The target is the lasso peptide biosynthesis B2 protein from Actinomycetes: MIAVGAARLLSGLKPVKVCAVLAFLRRGARPATEGQVLDARRAIVSASLRCAGLACLQRSLAVALLCRSRGVWPTWCTGVRTSPFDAHAWVEVAGKPVGEPYPADHYRKILTVPPLSEDR

The starting binder is a nanobody, numbered sequentially along its chain: EVQLVESGGGLVQPGGSLTLSCAASGSTFSDLSMAWYRQAPGKKRELVAGINFLDYIDYMDSVKGRFTISRDNAKNSVYLQMNSLRAEDTAVYYCAATDSSGPPTQYWGQGTLVTVSS

Here is the predicted structure of the unmutated complex.
């Protein structure tokens, strides 16, 4: 719940500020494994059952924040499409989206915050 | 459910300006990706401009530098400022919203007619 609450607050900020906060928070964290990200994602989805249908931005932020509280960091991603015009936010491990039905190139990435020990 | 209401269409001379507005209701506006599409008679509906929930903006090539999209989350509205209008801009303009919180769902307004004629 704490991670979900913090993610809701962050989602109210401009995207540039969200990225700046995440870039600061990732400091000191190890890159997350896929299993760690899946565990965090399951916890976030379970904790928000009463808030079913978390926006992808809030969900991706909550996953990243929970991972950070566990000493690890996934790559946080946002991307866009033009047909239809939409956007998405998600997390990746080693270039693979975690918990998403689409491959990595389904959206064109526009903002990313990877772990510091892994250049993107 | 998202409901979209367009306004601001009308008849204008070439070189003139119009501002289109789209008011959204029924969902959290700040989570929506908003776009303007247009459809001229006998043509396919085409993306004119979009602004997503991350404030990323895209324009079709023929309107770059002439049209500006913006959003006001406090008013649940998106705007299309159209300057230097040309006859080729004549079309019905539609506001669209995409909600990607679950499976992507797209919502459409009824459209507002813009006619550019001397």
């Amino acid at each position: 719940m704490i991670a979900v609450g913090a993610a809701r607050l962050l989602s109210g900020l401009k995207p540039v500020k969200v990225c700046a906060v995440l870039a600061f928070l990732r400091r000191g964290a190890r890159p997350a494994t896929e299993g760690q990200v899946l565990d965090a994602r399951r916890a976030i989805v379970s904790a928000s059952l009463r808030c079913a249908g978390l926006a992808c931005l809030q969900r991706s932020l909550a996953v990243a924040l929970l991972c950070r509280s566990r000493g690890v960091w996934p790559t946080w991603c946002t991307g866009v499409r033009t047909s239809p015009f939409d956007a998405h936010a998600w997390v990746e491990v080693a270039g693979k989206p975690v918990g998403e039905p689409y491959p990595a190139d389904h959206y064109r990435k526009i903002l990313t915050v990877p772990p510091l020990s892994e250049d993107r | 459910e998202v409901q979209l209401v367009e306004s601001g269409g009308g008849l204008v001379q070439p070189g003139g300006s119009l501002t289109l507005s789209c008011a959204a209701s029924g969902s959290t506006f700040s989570d929506l990706s908003m776009a303007w599409y247009r459809q001229a008679p006998g043509k396919k509906r085409e993306l004119v401009a979009g602004i997503n929930f991350l404030d990323y903006i895209d324009y079709m090539d023929s309107v770059k530098g002439r049209f500006t999209i913006s959003r006001d989350n406090a008013k649940n509205s998106v705007y299309l400022q159209m300057n230097s209008l040309r006859a080729e801009d004549t079309a019905v303009y539609y506001c669209a919203a995409t909600d990607s919180s679950g499976p992507p769902t797209q919502y459409w307004g009824q459209g507002t007619l813009v006619t550019v004629s001397s």

Every structure and binding outcome here is computed rather than measured.

The binder's N52, in CDR2, rests against target F85 and A87. Where does the N52->T mutant stand against the starting design in predicted binding? It comes out ahead and becomes the best design so far. T52 touches the same residues, so the contacts do not explain the gain, though a compact, less polar side chain may suit these nonpolar neighbours.

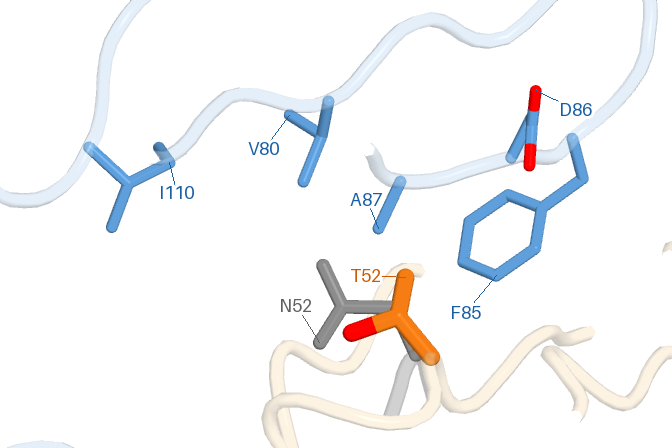
Binder edit N52->T is shown with the old side chain gray, the new one orange, and target residues, including F85 and A87, blue. Here and below, any dashes link polar atoms that lie close in one sampled model; only those that persist from model to model count as bonds in the text.

Binder G50, in CDR2, only grazes target F85. Does predicted binding rise after G50->D? No, it falls sharply. The mutant cannot be placed reliably on the target, perhaps because aspartate brings bulk and charge beside a hydrophobic ring.

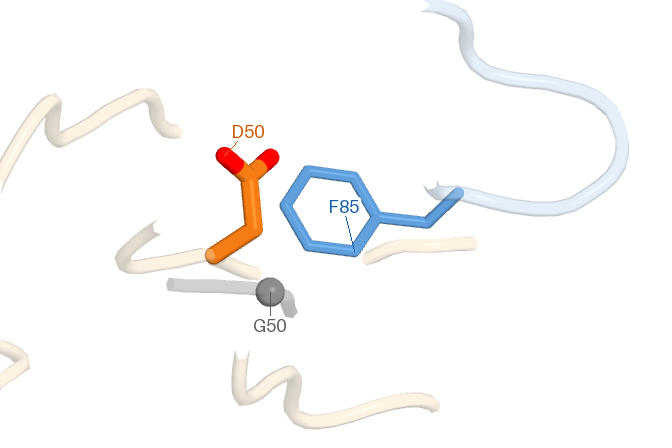
Binder edit G50->D is shown beside target F85.

The binder's F53, in CDR2, lies against target C56, L57, A87 and H88. If the F53->M mutant were built, would it be expected to outbind the best design so far? Probably not; it would fall short. M53 keeps only A87, although binder S101 picks up target L54. A flexible chain seems unable to cover this patch as the broad ring does.

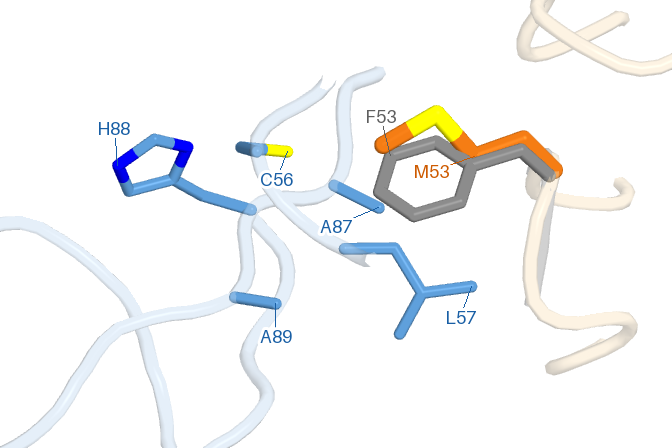
Binder edit F53->M appears with target C56, L57, A87 and H88.

G50->H puts a ring where the binder's glycine skims target F85. Where does this mutant stand in predicted binding? It is behind the best design so far. H50 packs against F85, and the interface shifts: binder D31 gains a salt bridge to target R50, and binder T98 and P104 meet target F85 and D86 respectively. Binder L54 loses target A87, and binder Y56 loses target V80. The added bulk may unseat CDR2.

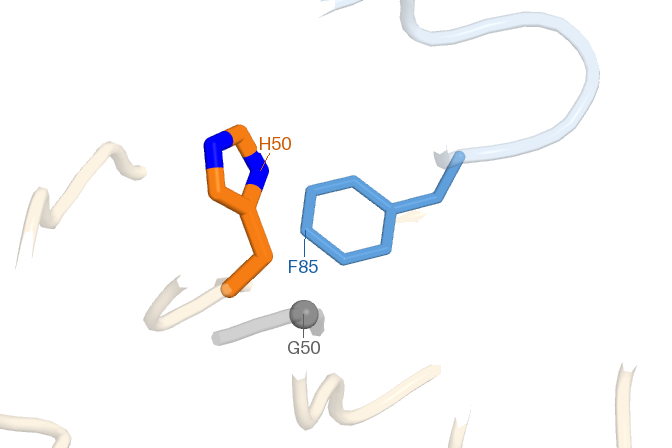
Binder edit G50->H is drawn next to target F85.

Does modelled binding rise after G50->E, at the same binder position on the edge of target F85? No, it drops steeply, and no dependable binding arrangement emerges. Both acids fare far worse than glycine, and histidine also loses, which suggests that space is limited here and negative charge especially unwelcome.

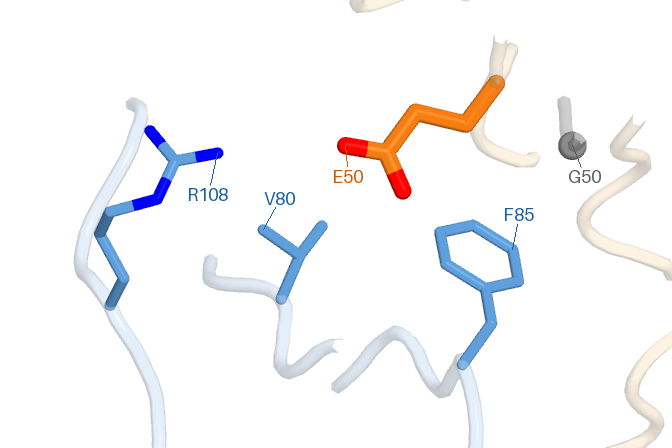
Binder edit G50->E is shown with target V80, F85 and R108.

In CDR3, binder S100 hydrogen-bonds to target D86 and the backbone of A87. Would an S100->Y mutant be expected to beat the best design so far? Probably not; it ranks lower. Its position on the target is uncertain, and tyrosine may simply be too large to sit so near the target's backbone.

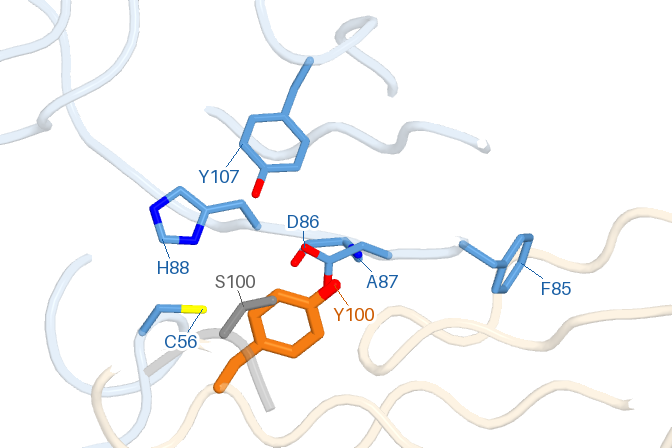
Binder edit S100->Y is laid onto the earlier design's pose, near target D86, A87 and H88.

Binder L54, in CDR2, touches target L57, T78 and A87. In CDR3, T98 touches target D86 and hydrogen-bonds to the F85 backbone, while S101 makes a backbone hydrogen bond with target R59. Where do L54->R, T98->N and S101->N together leave predicted binding? Far behind the best design so far, with no trustworthy pose. Arginine in a largely nonpolar patch is a plausible cause, but the edits cannot be separated.

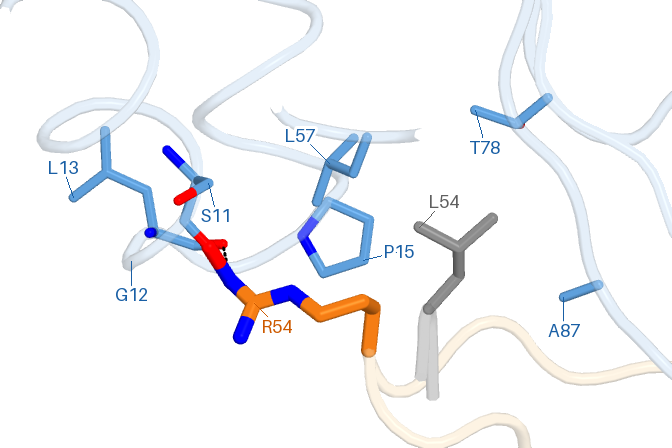
Binder edit L54->R appears among target P15, L57, T78 and A87.

The binder's T52 sits against target F85 and A87. Does computed binding rise after T52->P? No, it falls a long way, and the complex has no clear geometry. Proline restricts the backbone and removes its amide hydrogen, so it may distort the loop that presents binder F53 and L54.

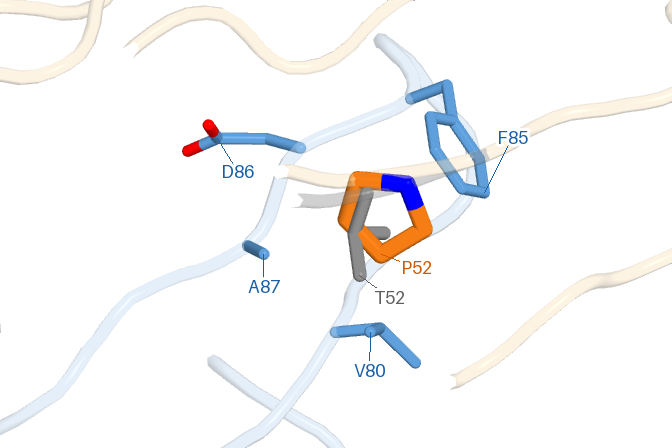
Binder edit T52->P is drawn with target V80, F85, D86 and A87.

Binder A35, in CDR1, touches target F85. Y56, in CDR2, lies on target V80 and I110 and hydrogen-bonds to R108, while P104, in CDR3, brushes target D86, Y102 and Y107. Would a mutant with A35->Y, Y56->E and P104->Y be predicted to outbind the best design so far? Probably not; it would fall far short. No reliable pose is found. Crowding by the new tyrosines or loss of the Y56 ring could each contribute.

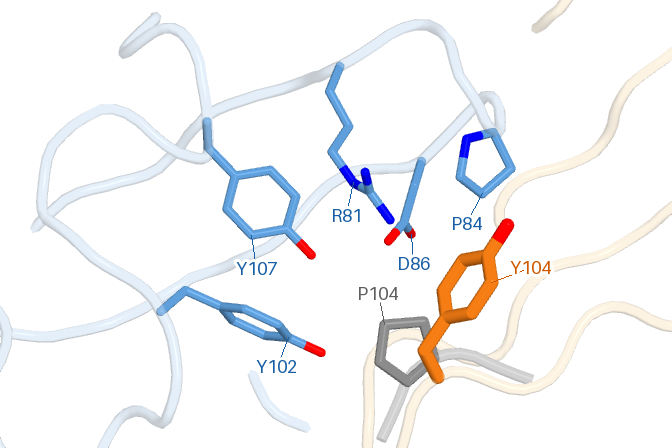
Binder edit P104->Y is overlaid on the earlier design's pose, beside target D86, Y102 and Y107.

Binder S33, in CDR1, makes only glancing contact with target F85, D86 and A87. How does S33->Y compare with the best design so far in predicted binding? It trails badly and has no convincing placement. Light contact need not mean spare room, and this gap is probably too narrow for a ring.

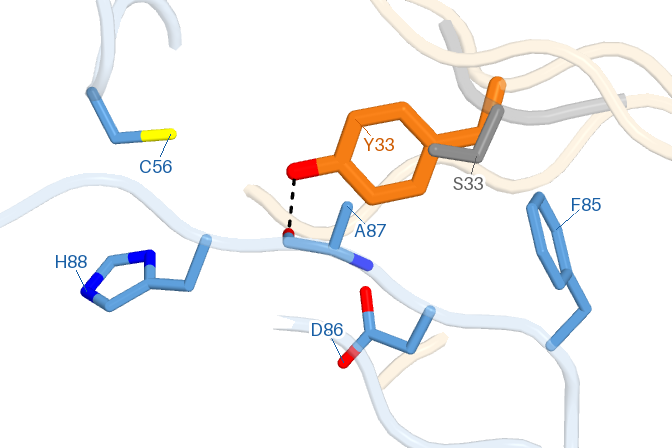
Binder edit S33->Y is shown near target F85, D86 and A87.

S100->A removes the binder hydroxyl at a position that hydrogen-bonds to target D86 and the A87 backbone. Does predicted binding rise? No, it stays about flat, and serine is kept. A100 only brushes those residues, so the hydrogen bonds seem to add little, perhaps because water offers similar ones. Given the loss with tyrosine, small size may matter more.

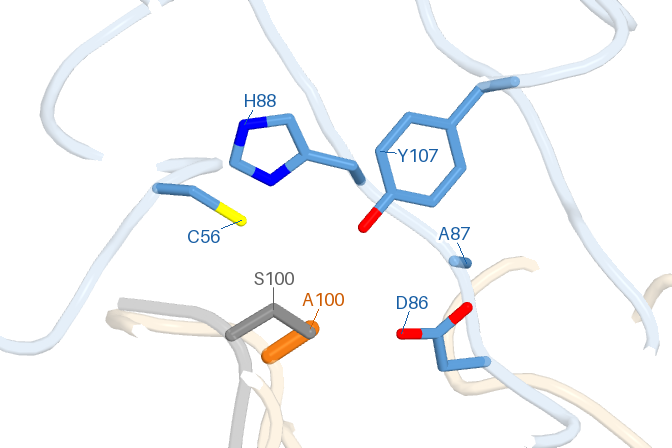
Binder edit S100->A appears with target C56, D86 and A87.

F53->V shrinks the binder side chain that covers target C56, L57, A87 and H88. Would this mutant be expected to bind better than the best design so far? Probably not; it would lose by a wide margin. No settled pose is predicted. Short, branched valine costs more than methionine does, suggesting that this position needs reach as well as a flat face.

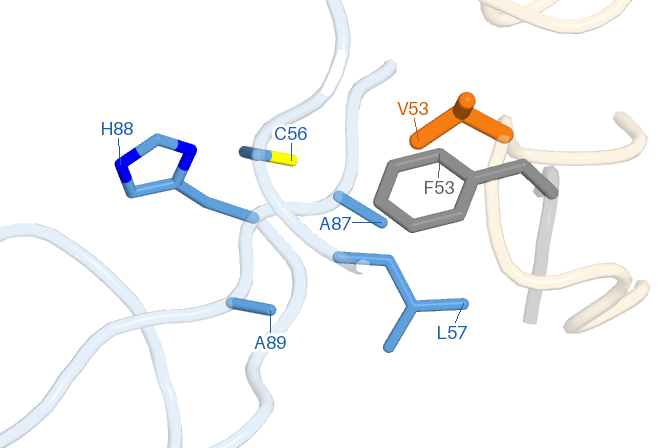
Binder edit F53->V is drawn against target C56, L57, A87 and H88.

Binder Y56 contacts target V80 and I110 and hydrogen-bonds to R108. Where does Y56->L stand in modelled binding? About level with the best design so far, which keeps its tyrosine. L56 gives up the hydrogen bond but touches target P15, T78, G79, V80, I110 and L111. Binder Y37 and L47 gain target T82, binder L54 trades target T78 for H88, and binder F53 loses target C56. The gains and losses appear to cancel.

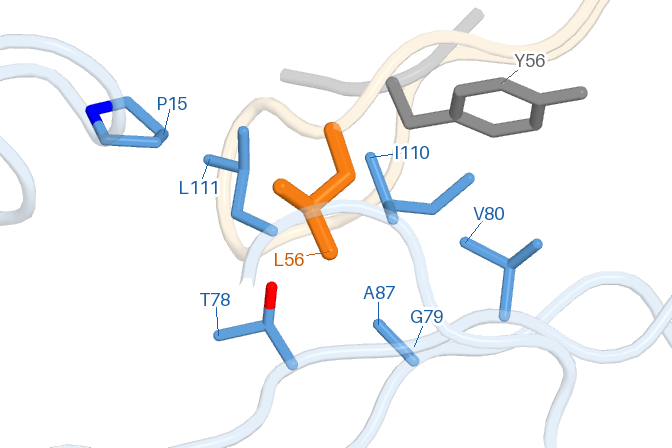
Binder edit Y56->L is shown among target P15, V80, I110 and L111.

Binder Q106, in CDR3, scarcely reaches target P84. Does predicted binding rise after Q106->R? Yes, and the edit joins T52 in the best design so far. R106 packs against P84 and hydrogen-bonds to the backbone of target F85. Arginine's length probably lets it lie along the proline while reaching a backbone carbonyl.

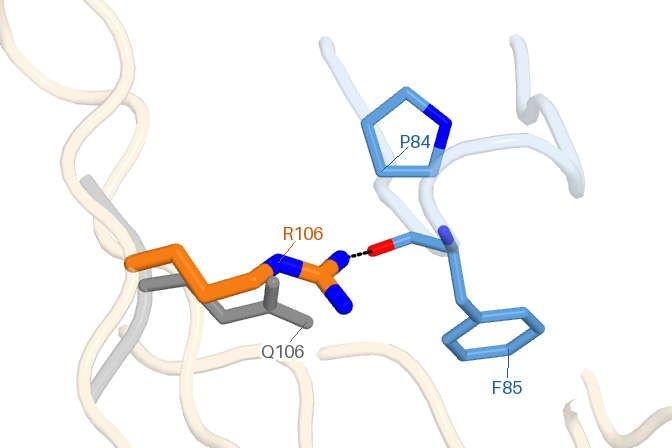
Binder edit Q106->R appears beside target P84 and F85.

Binder D31, in CDR1, touches target A55; D58, in CDR2, grazes target T82 and F85; and S101 has its backbone hydrogen bond with target R59. Would D31->S, D58->G and S101->R together be expected to beat the best design so far? Probably not; the mutant ranks far lower and lacks a credible pose. Repulsion between the new arginine and target R59 is possible, as is loosening by glycine, but neither is isolated.

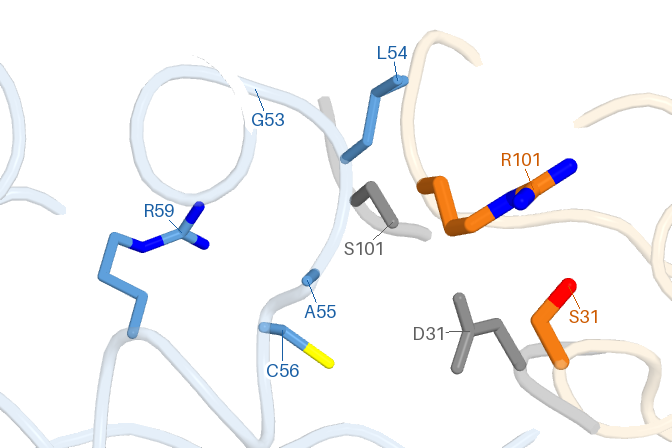
Binder edits S101->R and D31->S are drawn with target L54, A55 and R59.

D31->L makes the binder residue resting on target A55 hydrophobic. Where does this mutant stand in predicted binding? Behind the best design so far. L31 only skims target A55, L57 and Q58, while binder L54 gains target P15 and binder T98 loses its packing with target D86. In this setting, leucine apparently finds no snug fit.

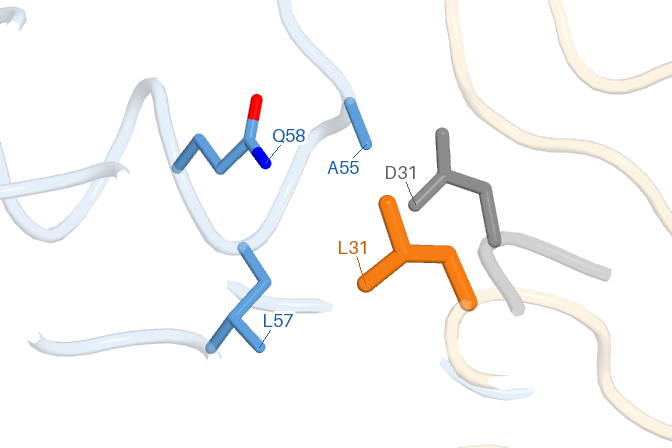
Binder edit D31->L is shown near target A55, L57 and Q58.

Binder I51, in CDR2, hardly touches target F85, while T98 engages target D86 and the F85 backbone, and S101 bonds with target R59. Does computed binding rise after I51->F, T98->W and S101->V? No, it drops heavily, leaving the pose unresolved. The large rings may crowd the interface or disturb the nanobody's fold, though no single edit can be blamed.

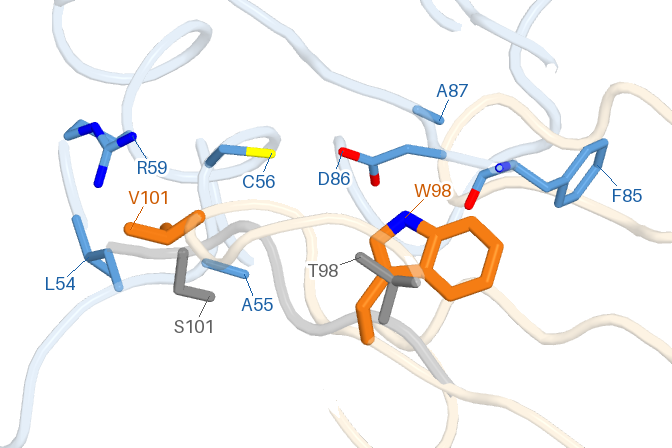
Binder edits S101->V and T98->W are laid onto the earlier design's pose, with target R59, F85 and D86.

Binder D31 touches target A55, binder L54 meets target L57, T78, A87 and I110, and binder S101 bonds with target R59. Would a mutant with D31->L, L54->F and S101->T be predicted to outbind the best design so far? Most likely, yes, and all three edits are carried forward. F54 spreads across target P15, T78, G79, V80, A87, I110 and L111. L31 keeps target A55, and T101 rests on the target's L54. Binder F53 adds target A89 and S100 engages target C56, while T98 loses its packing with target D86. The ring's broad nonpolar coverage is a plausible source of the gain, especially as D31->L alone loses ground, but its share is not isolated.

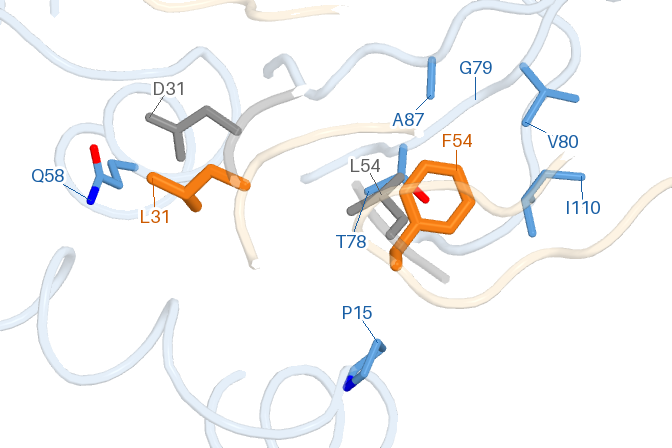
Binder edits L54->F and D31->L appear with target P15, Q58, T78, V80 and I110.

Binder L31 now touches target A55, F54 covers the patch around target V80 and I110, and R106 holds target P84 and the F85 backbone. Where do L31->S, F54->L and R106->E leave predicted binding? Far behind the best design so far. S31 has no lasting contact, binder L54 reaches only target L57, T78 and A87, and E106 keeps P84 without the hydrogen bond. Binder T98 gains contacts along target P84 to D86, but binder F53 loses target L57, H88 and A89. Thinner packing and glutamate's inability to donate a hydrogen bond may both contribute.

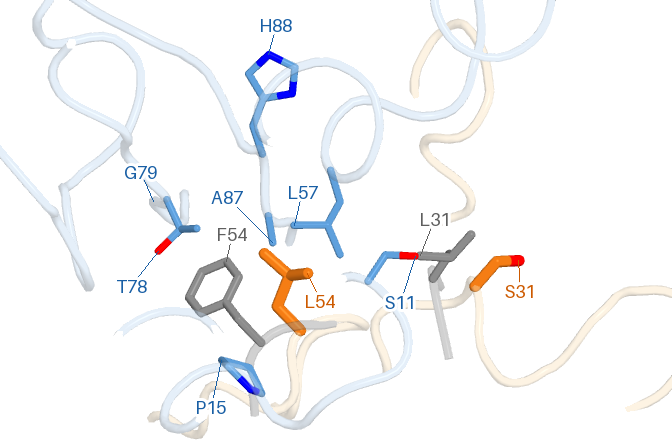
Binder edits F54->L and L31->S are shown with target P15, L57, T78 and A87.

The best design overall carries D31->L, N52->T, L54->F, S101->T and Q106->R. It is predicted to bind far better than the start, with moderate confidence in the modelled interface. Its sequence is: EVQLVESGGGLVQPGGSLTLSCAASGSTFSLLSMAWYRQAPGKKRELVAGITFFDYIDYMDSVKGRFTISRDNAKNSVYLQMNSLRAEDTAVYYCAATDSTGPPTRYWGQGTLVTVSS

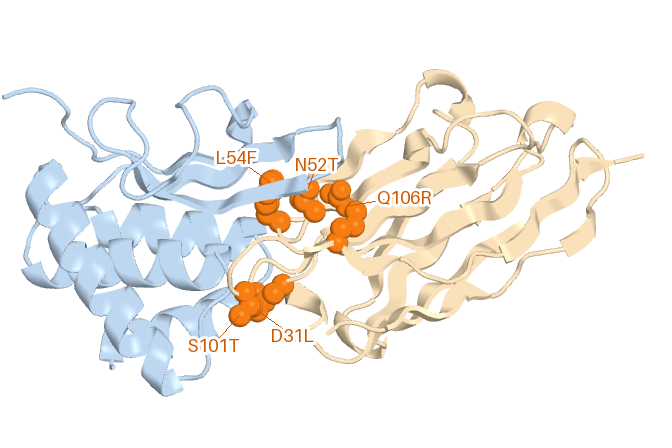
The whole final complex shows the target in pale blue, the binder in pale orange, and the side chains changed from the start as orange spheres.

Against this target, the predictions favor a CDR2 with broad hydrophobic side chains. Binder F53 covers target C56, L57 and A87 to A89, and neither methionine nor valine replaces it. Binder F54 covers target P15 and the strands around V80 and I110, though its support comes from combined edits. Binder position 56 accepts tyrosine or leucine.

Target F85 is the other focus. Binder T52 and framework L47 pack against it, while framework Y37 and the long donor R106 hydrogen-bond to its backbone. Along target L54 to C56, the predictions favor a small residue at binder position 100, with L31 and T101 supported only in combination with F54. They also favor keeping binder G50 and S33 small, and avoiding acids at 50, proline at 52 and tyrosine at 33 or 100.